The target is Fe2+ transport system protein A from unclassified Rhodospirillaceae.

Target sequence: MQNSQMEALTLADLGPGQSGCVVKVADDALGHNLAAMGLVRGATVSLNRTAPMGNPRIYAIKGYQLSLRNEDARKVLLRLS

Starting antibody Fv, numbered sequentially along its heavy (H:) and light (L:) chains: VH: QVQLVQSGAEVKKPGSSVKVSCKASGGTISRLIISWVRQAPGQGLEWMGWIFSVLDDTNYAQKFQGRVIITADESSNTAYMELNSLKSEDTAVYYCAKQIFNDEDYFDHFPGNGLDIWGQGTMVTVSS VL: DIVLTQTPLSLPVSLGDQASISCRSSQSLLDDNGNNYLHWYLQKPGQSPKLLIYKASNRASGVPDRFSGSGSGTDFTLKISRVEAEDLGVYFCSQGRPDSPRTFGAGTKLELK

Every structure and outcome here comes from computation rather than measurement.

## Mutant 1

Problem: H:F101, in CDR-H3, rests against target E7 and A8. What is the predicted verdict on H:F101Y?

Solution: Beneficial, so this becomes the parent sequence. Tyrosine keeps those contacts and adds target M6, probably because it preserves the ring while reaching farther. The pose shifts, costing some contacts at H:R31, H:L32 and H:Y106.

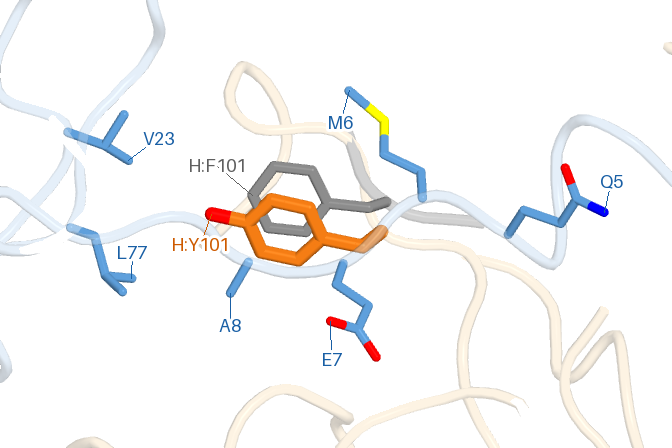
H:F101Y near target M6, E7 and A8, with the old side chain gray, the new one orange and target residues blue. These views use one predicted model apiece and draw its polar contacts as dashes; the description keeps to bonds found in a majority of the models.

## Mutant 2

Problem: H:D56, in CDR-H2, forms a salt bridge with target K75 but lies near the like-charged target D28. H:Y101 touches target M6, E7 and A8, while framework L:Y54 has no steady contact. Would H:D56R, H:Y101R and L:Y54A disrupt binding?

Solution: Yes, predicted binding is severely disrupted, and the parent sequence stays. No reliable pose emerges. Reversing the charge beside target K75 and losing the H:Y101 ring are both plausible causes.

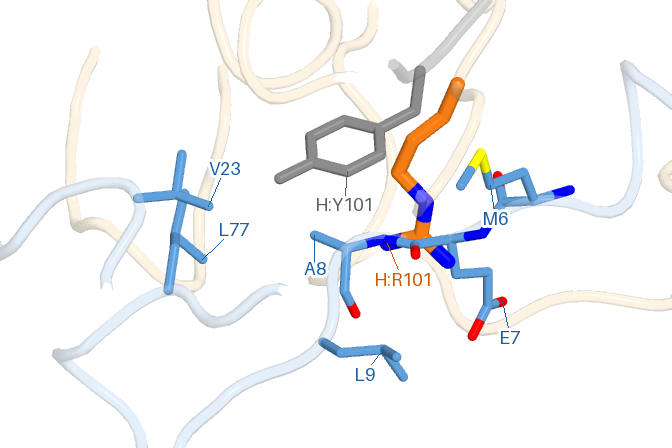
H:Y101R near target M6, E7 and A8, with the mutant overlaid on the parent's pose.

## Mutant 3

Problem: The backbone of H:T28, in CDR-H1, hydrogen-bonds to target E7. H:V54, in CDR-H2, grazes target T10, R74, K75 and L77. Could you tell me whether H:T28S with H:V54I improves affinity?

Solution: Yes, predicted affinity improves, and both are kept. H:S28 has no steady contact, but H:I54 settles against target T10. Framework H:E74 gains a salt bridge to target R74, and H:D103 a backbone hydrogen bond to target R79. The larger isoleucine may fill space better, though neither mutation is tested alone.

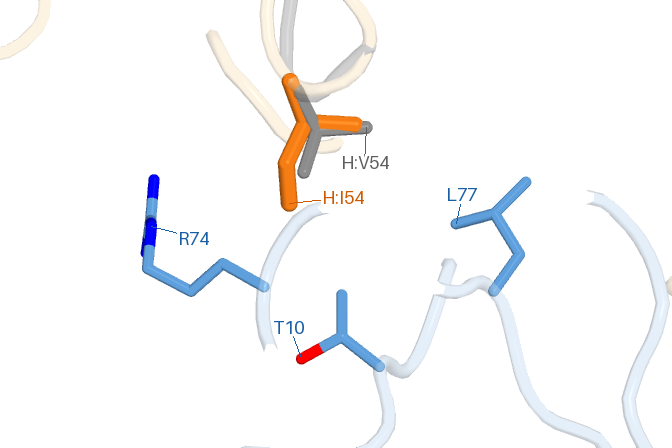
H:V54I beside target T10, R74 and L77.

## Mutant 4

Problem: In CDR-H3, H:D103 holds target R79 through a salt bridge, packing and a backbone hydrogen bond. H:E104 brushes the same arginine, and H:H109 has no steady contact. Should I prioritize H:D103N, H:E104Y and H:H109P together?

Solution: Yes, predicted binding rises, and all three join the parent sequence. In a shifted pose, H:N103 hydrogen-bonds to the target backbone at E7, L9 and L80. H:Y104 lies against target M6 and L80, while H:P109 skims target R79. Backbone bonds and nonpolar packing seem to outweigh the lost salt bridge, but the credit cannot be divided.

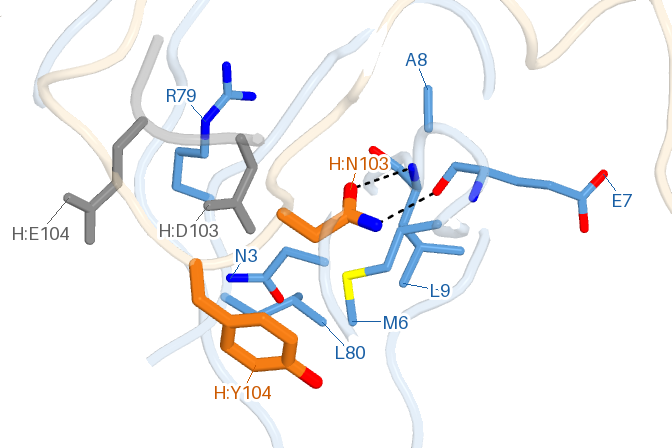
H:D103N and H:E104Y near target M6, E7, L9, R79 and L80, with the old binder overlaid on the new pose.

## Mutant 5

Problem: H:P109 makes only glancing contact with target R79. Does H:P109R make the antibody a weaker binder?

Solution: Yes, it is predicted to be much weaker and is discarded. Arginine finds no steady partner, and H:Y101 and H:N102 lose their hydrogen bonds to target R79. Proline may hold the loop in shape, and a positive charge may be unwelcome near that arginine.

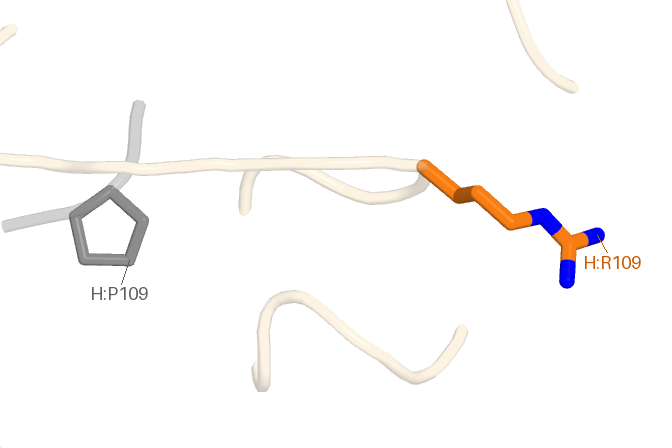
H:P109R, with the old binder overlaid on the new pose and no target residue close enough to draw.

## Mutant 6

Problem: H:L32, in CDR-H1, leans on target E7. H:I54 now lies against target R74, and its backbone hydrogen-bonds to target K75. What is the predicted verdict on H:L32Q with H:I54K?

Solution: Strongly detrimental, so neither is kept. The antibody cannot be placed reliably. Both mutations make nonpolar side chains polar, and the lysine may be repelled by target R74 and K75.

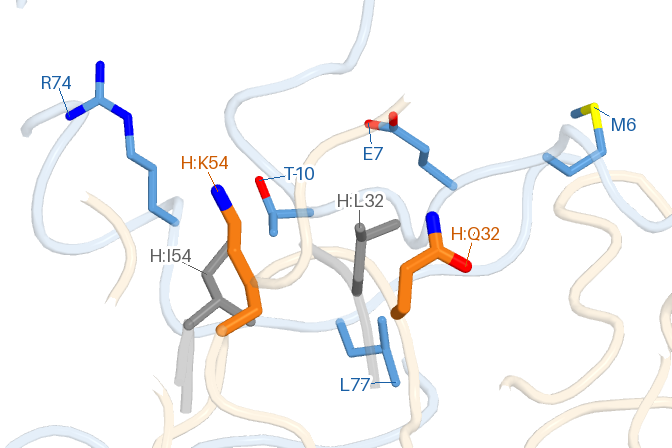
H:I54K and H:L32Q near target E7, T10, R74 and L77.

## Mutant 7

Problem: H:Y101 now touches target A8 and R79, hydrogen-bonding to the latter. L:S61, in CDR-L2, grazes target S4. Would H:Y101N with L:S61T disrupt binding?

Solution: Yes, predicted binding suffers badly, and the parent sequence stands. H:N101 bonds to the backbone of target E7 instead, and L:T61 has no steady contact. H:N102 loses its bond to target R79, and H:N103 its bond to target E7. Asparagine is probably too small to replace the ring.

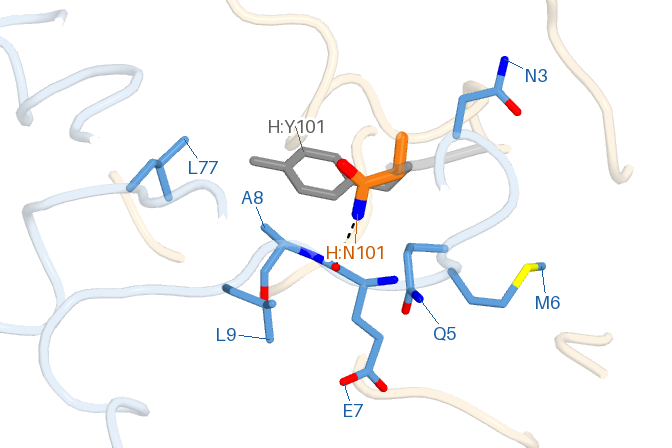
H:Y101N near target E7, A8 and L9.

## Mutant 8

Problem: H:R31, in CDR-H1, touches target E7, hydrogen-bonds to the backbone of target A8 and forms a salt bridge with target D13. H:D116, in CDR-H3, brushes target S4. Could you tell me whether H:R31Y with H:D116N improves affinity?

Solution: No, predicted affinity drops sharply, and the pair is rejected. No dependable pose is found. Tyrosine cannot preserve the salt bridge, making it the likelier cause, though H:D116N may contribute.

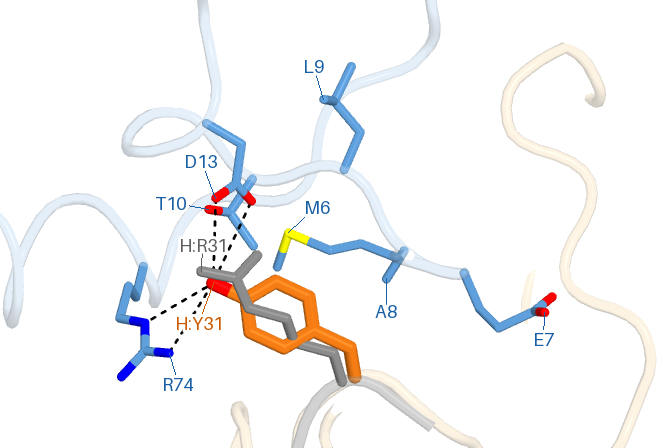
H:R31Y near target E7, A8 and D13.

## Mutant 9

Problem: H:L55, in CDR-H2, nestles among target K24, A26, K75 and L77, while L:S61 just reaches target S4. Should I prioritize H:L55S with L:S61A?

Solution: No, predicted binding falls steeply, so set them aside. H:S55 only skims target K24 and L77, and L:A61 skims target M1 and S4. Neighboring H:I54 loses its hold on target R74 and K75. Serine probably leaves this patch underfilled, since even lysines offer nonpolar stems for leucine to cover.

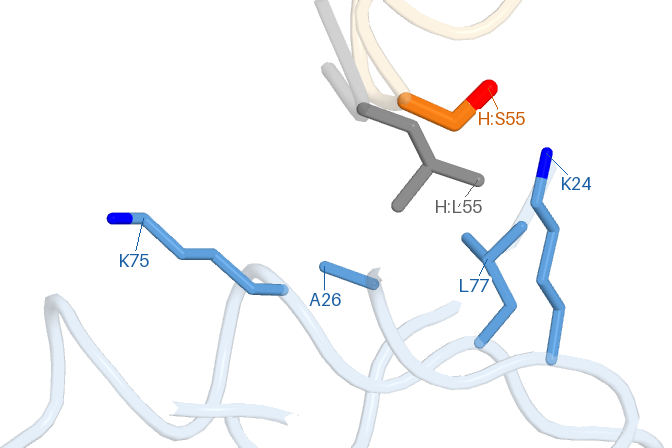
H:L55S among target K24, A26, K75 and L77.

## Mutant 10

Problem: H:D116 sits at the edge of the interface, lightly touching target S4. Does H:D116S make the antibody a weaker binder?

Solution: No, it is predicted to be stronger and becomes the parent sequence. Serine fits against target S4 and hydrogen-bonds to its backbone. H:V2 and H:K98 gain contacts with target Q5, and H:K98 bonds to the backbone of target M6, although H:N102 and H:Y106 lose contacts with target R79. A small, neutral side chain may let the target's N-terminal segment approach more closely.

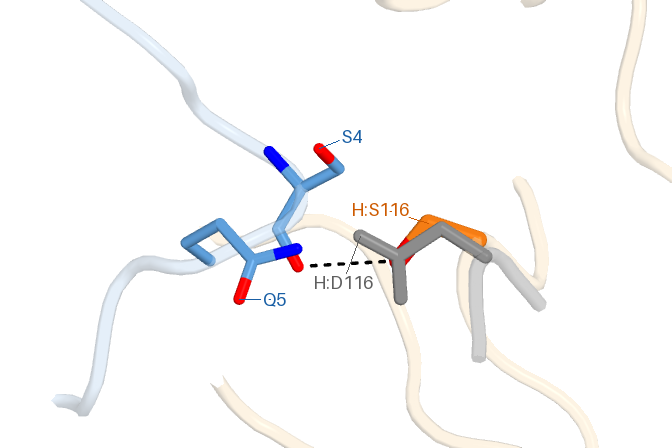
H:D116S beside target S4 and Q5.

## Mutant 11

Problem: H:F52, in CDR-H2, covers target A8 and L77. H:N103 hydrogen-bonds to the target backbone at E7, L9 and L80. What is the predicted verdict on H:F52A with H:N103D?

Solution: Strongly detrimental, and the parent sequence is unchanged. The pose becomes uncertain. Alanine removes a large nonpolar surface, and aspartate lacks asparagine's hydrogen-bond donor. Earlier designs tolerate H:D103 in a different pose, so any harm from it probably depends on context.

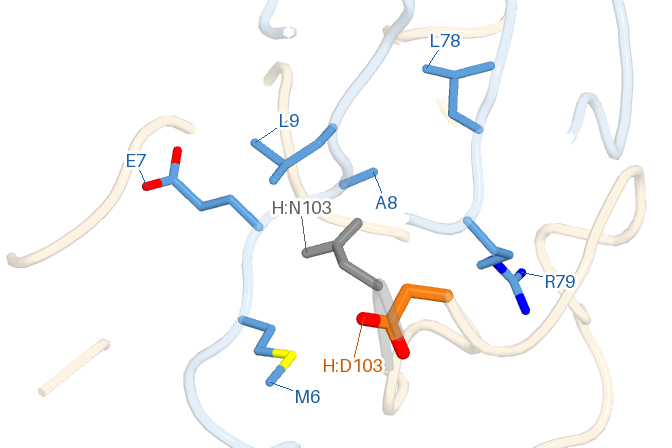
H:N103D near target E7, L9 and R79, with the mutant overlaid on the parent's pose.

## Mutant 12

Problem: The backbone of H:S28 now bonds to target E7. H:F52 contacts target A8 and L77, and H:Y104 contacts target M6 and L80. Would H:S28N, H:F52V and H:Y104F disrupt binding?

Solution: Yes, predicted binding declines, and none is kept. H:N28 retains the backbone bond, but H:V52 only grazes target L77, and H:F104 keeps just target L80. H:K98 and H:Y101 lose contacts with the target's N-terminal segment. These losses apparently outweigh new backbone bonds to target R79.

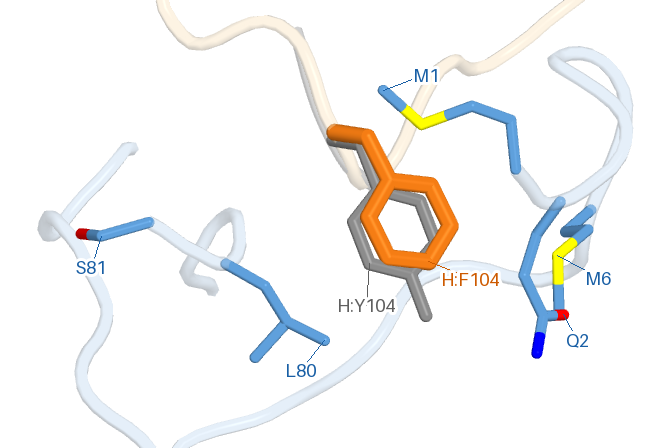
H:Y104F beside target M6 and L80.

## Mutant 13

Problem: H:Y101 contacts target A8 and R79, and its backbone pairs with that of target N3. The backbone of H:D105, also in CDR-H3, bonds to target R79. Could you tell me whether H:Y101Q with H:D105P improves affinity?

Solution: No, predicted affinity drops heavily, and both are dropped. The model finds no trustworthy placement. Losing the ring may again be responsible, or proline may distort the backbone facing target R79.

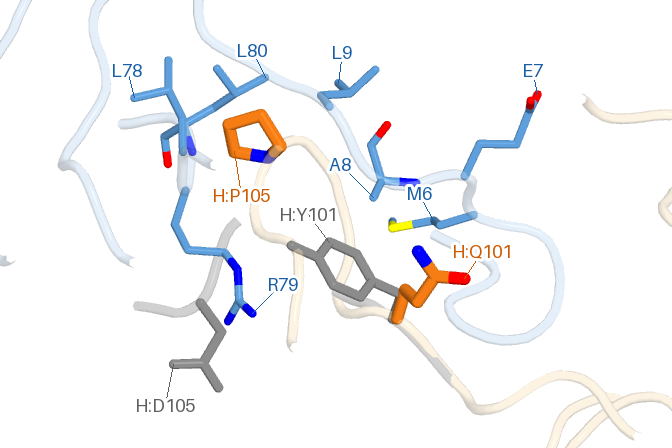
H:Y101Q and H:D105P near target A8, R79 and L80, with the mutant overlaid on the parent's pose.

## Mutant 14

Problem: H:F52 spans target A8 and L77, while H:D105 meets target R79 through its backbone. Should I prioritize H:F52I with H:D105N?

Solution: No, predicted binding falls, so the parent sequence remains. H:I52 keeps target L77 but misses target A8, and H:N105 only brushes target R79. That arginine loses its bond with H:Y101 while gaining others with H:N102 and H:Y106. Isoleucine seems too short to replace phenylalanine, and the lost negative charge may also matter.

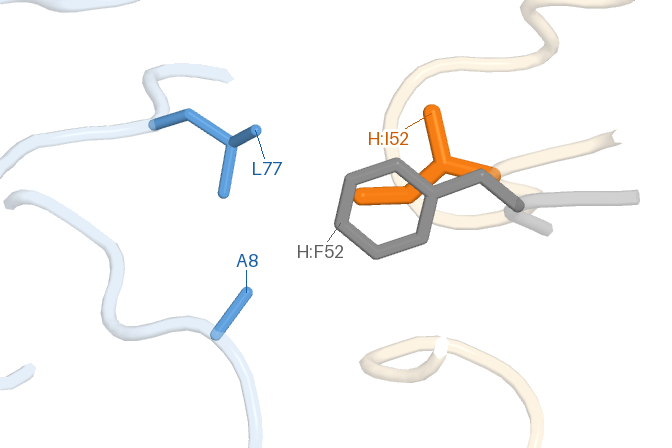
H:F52I beside target A8 and L77.

## Mutant 15

Problem: H:S28 and the CDR-H3 residue H:D108 make backbone hydrogen bonds to target E7 and R79, respectively. Does H:S28D with H:D108G make the antibody a weaker binder?

Solution: Yes, it is predicted to be far weaker and is not carried forward. H:D28 keeps its bond, but H:G108 has no steady contact. H:Y101 and H:D105 lose hydrogen bonds to target R79, and H:Y106 leaves target C21. Glycine may loosen the loop, and the new aspartate may repel target E7.

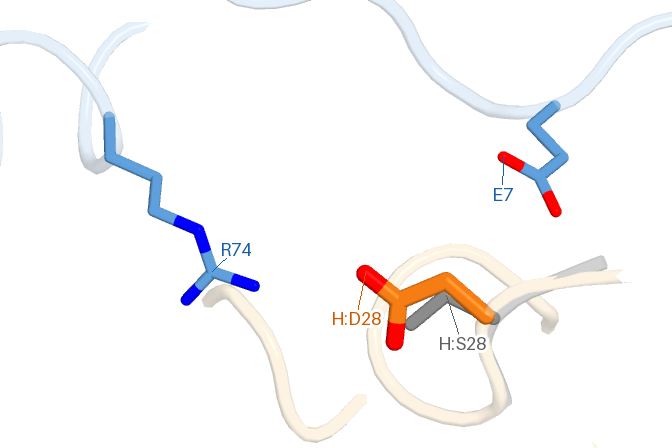
H:S28D near target E7 and R74.

## Mutant 16

Problem: H:D57, in CDR-H2, grazes target K24. H:Y101 engages target N3, A8 and R79, and H:D105 also bonds to that arginine. What is the predicted verdict on H:D57S, H:Y101N and H:D105Q?

Solution: Strongly detrimental, so the parent sequence is retained. No credible pose results. This fits a preference for a ring at H:101, although each mutant lacking one also carries other mutations.

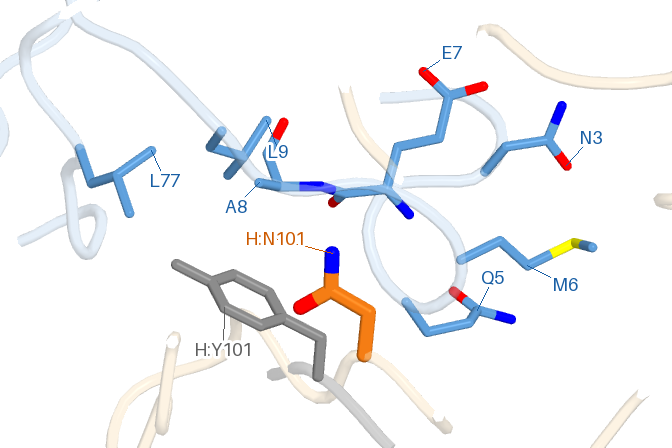
H:Y101N near target N3, E7 and A8.

## What the target wants

The best design is mutant 10, carrying H:T28S, H:V54I, H:F101Y, H:D103N, H:E104Y, H:H109P and H:D116S. Its modelled interface is confident, and it is predicted to bind far better than the starting antibody.

Final sequence: VH: QVQLVQSGAEVKKPGSSVKVSCKASGGSISRLIISWVRQAPGQGLEWMGWIFSILDDTNYAQKFQGRVIITADESSNTAYMELNSLKSEDTAVYYCAKQIYNNYDYFDPFPGNGLSIWGQGTMVTVSS VL: DIVLTQTPLSLPVSLGDQASISCRSSQSLLDDNGNNYLHWYLQKPGQSPKLLIYKASNRASGVPDRFSGSGSGTDFTLKISRVEAEDLGVYFCSQGRPDSPRTFGAGTKLELK

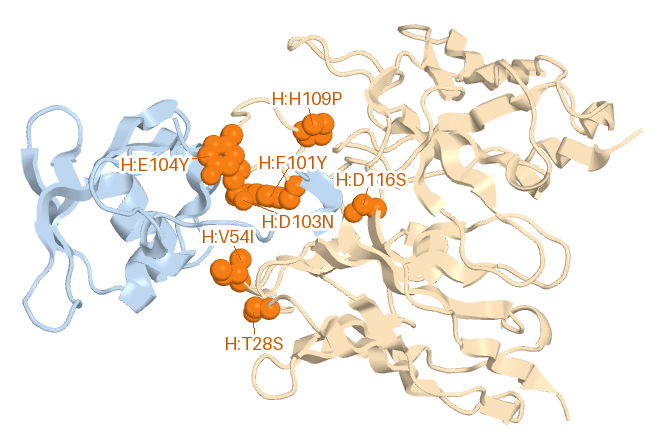
The final complex, with the target pale blue, the binder pale orange and side chains that differ from the start as orange spheres.

The predictions favor an interface carried by the heavy chain. Single mutations give the clearest evidence: tyrosine over phenylalanine at H:101, which ends up against target A8 and R79; serine over aspartate at H:116, beside target S4; and proline over arginine at H:109, probably for loop shape.

Combined mutations suggest the rest. The predictions favor substantial nonpolar side chains in CDR-H2, with H:F52 over target A8 and L77, H:I54 against target R74, and H:L55 among target K24, A26 and L77. In CDR-H3, they favor the amide of H:N103 for the target backbone, the ring of H:Y104 for target M6 and L80, and aspartates at H:105 and H:108 near target R79. They also favor keeping H:R31 opposite target D13 and H:D56 opposite target K75.

They disfavor removing the ring at H:101, shrinking H:F52 or H:L55, adding positive charge near target R74, K75 or R79, and loosening the CDR-H3 backbone around target R79.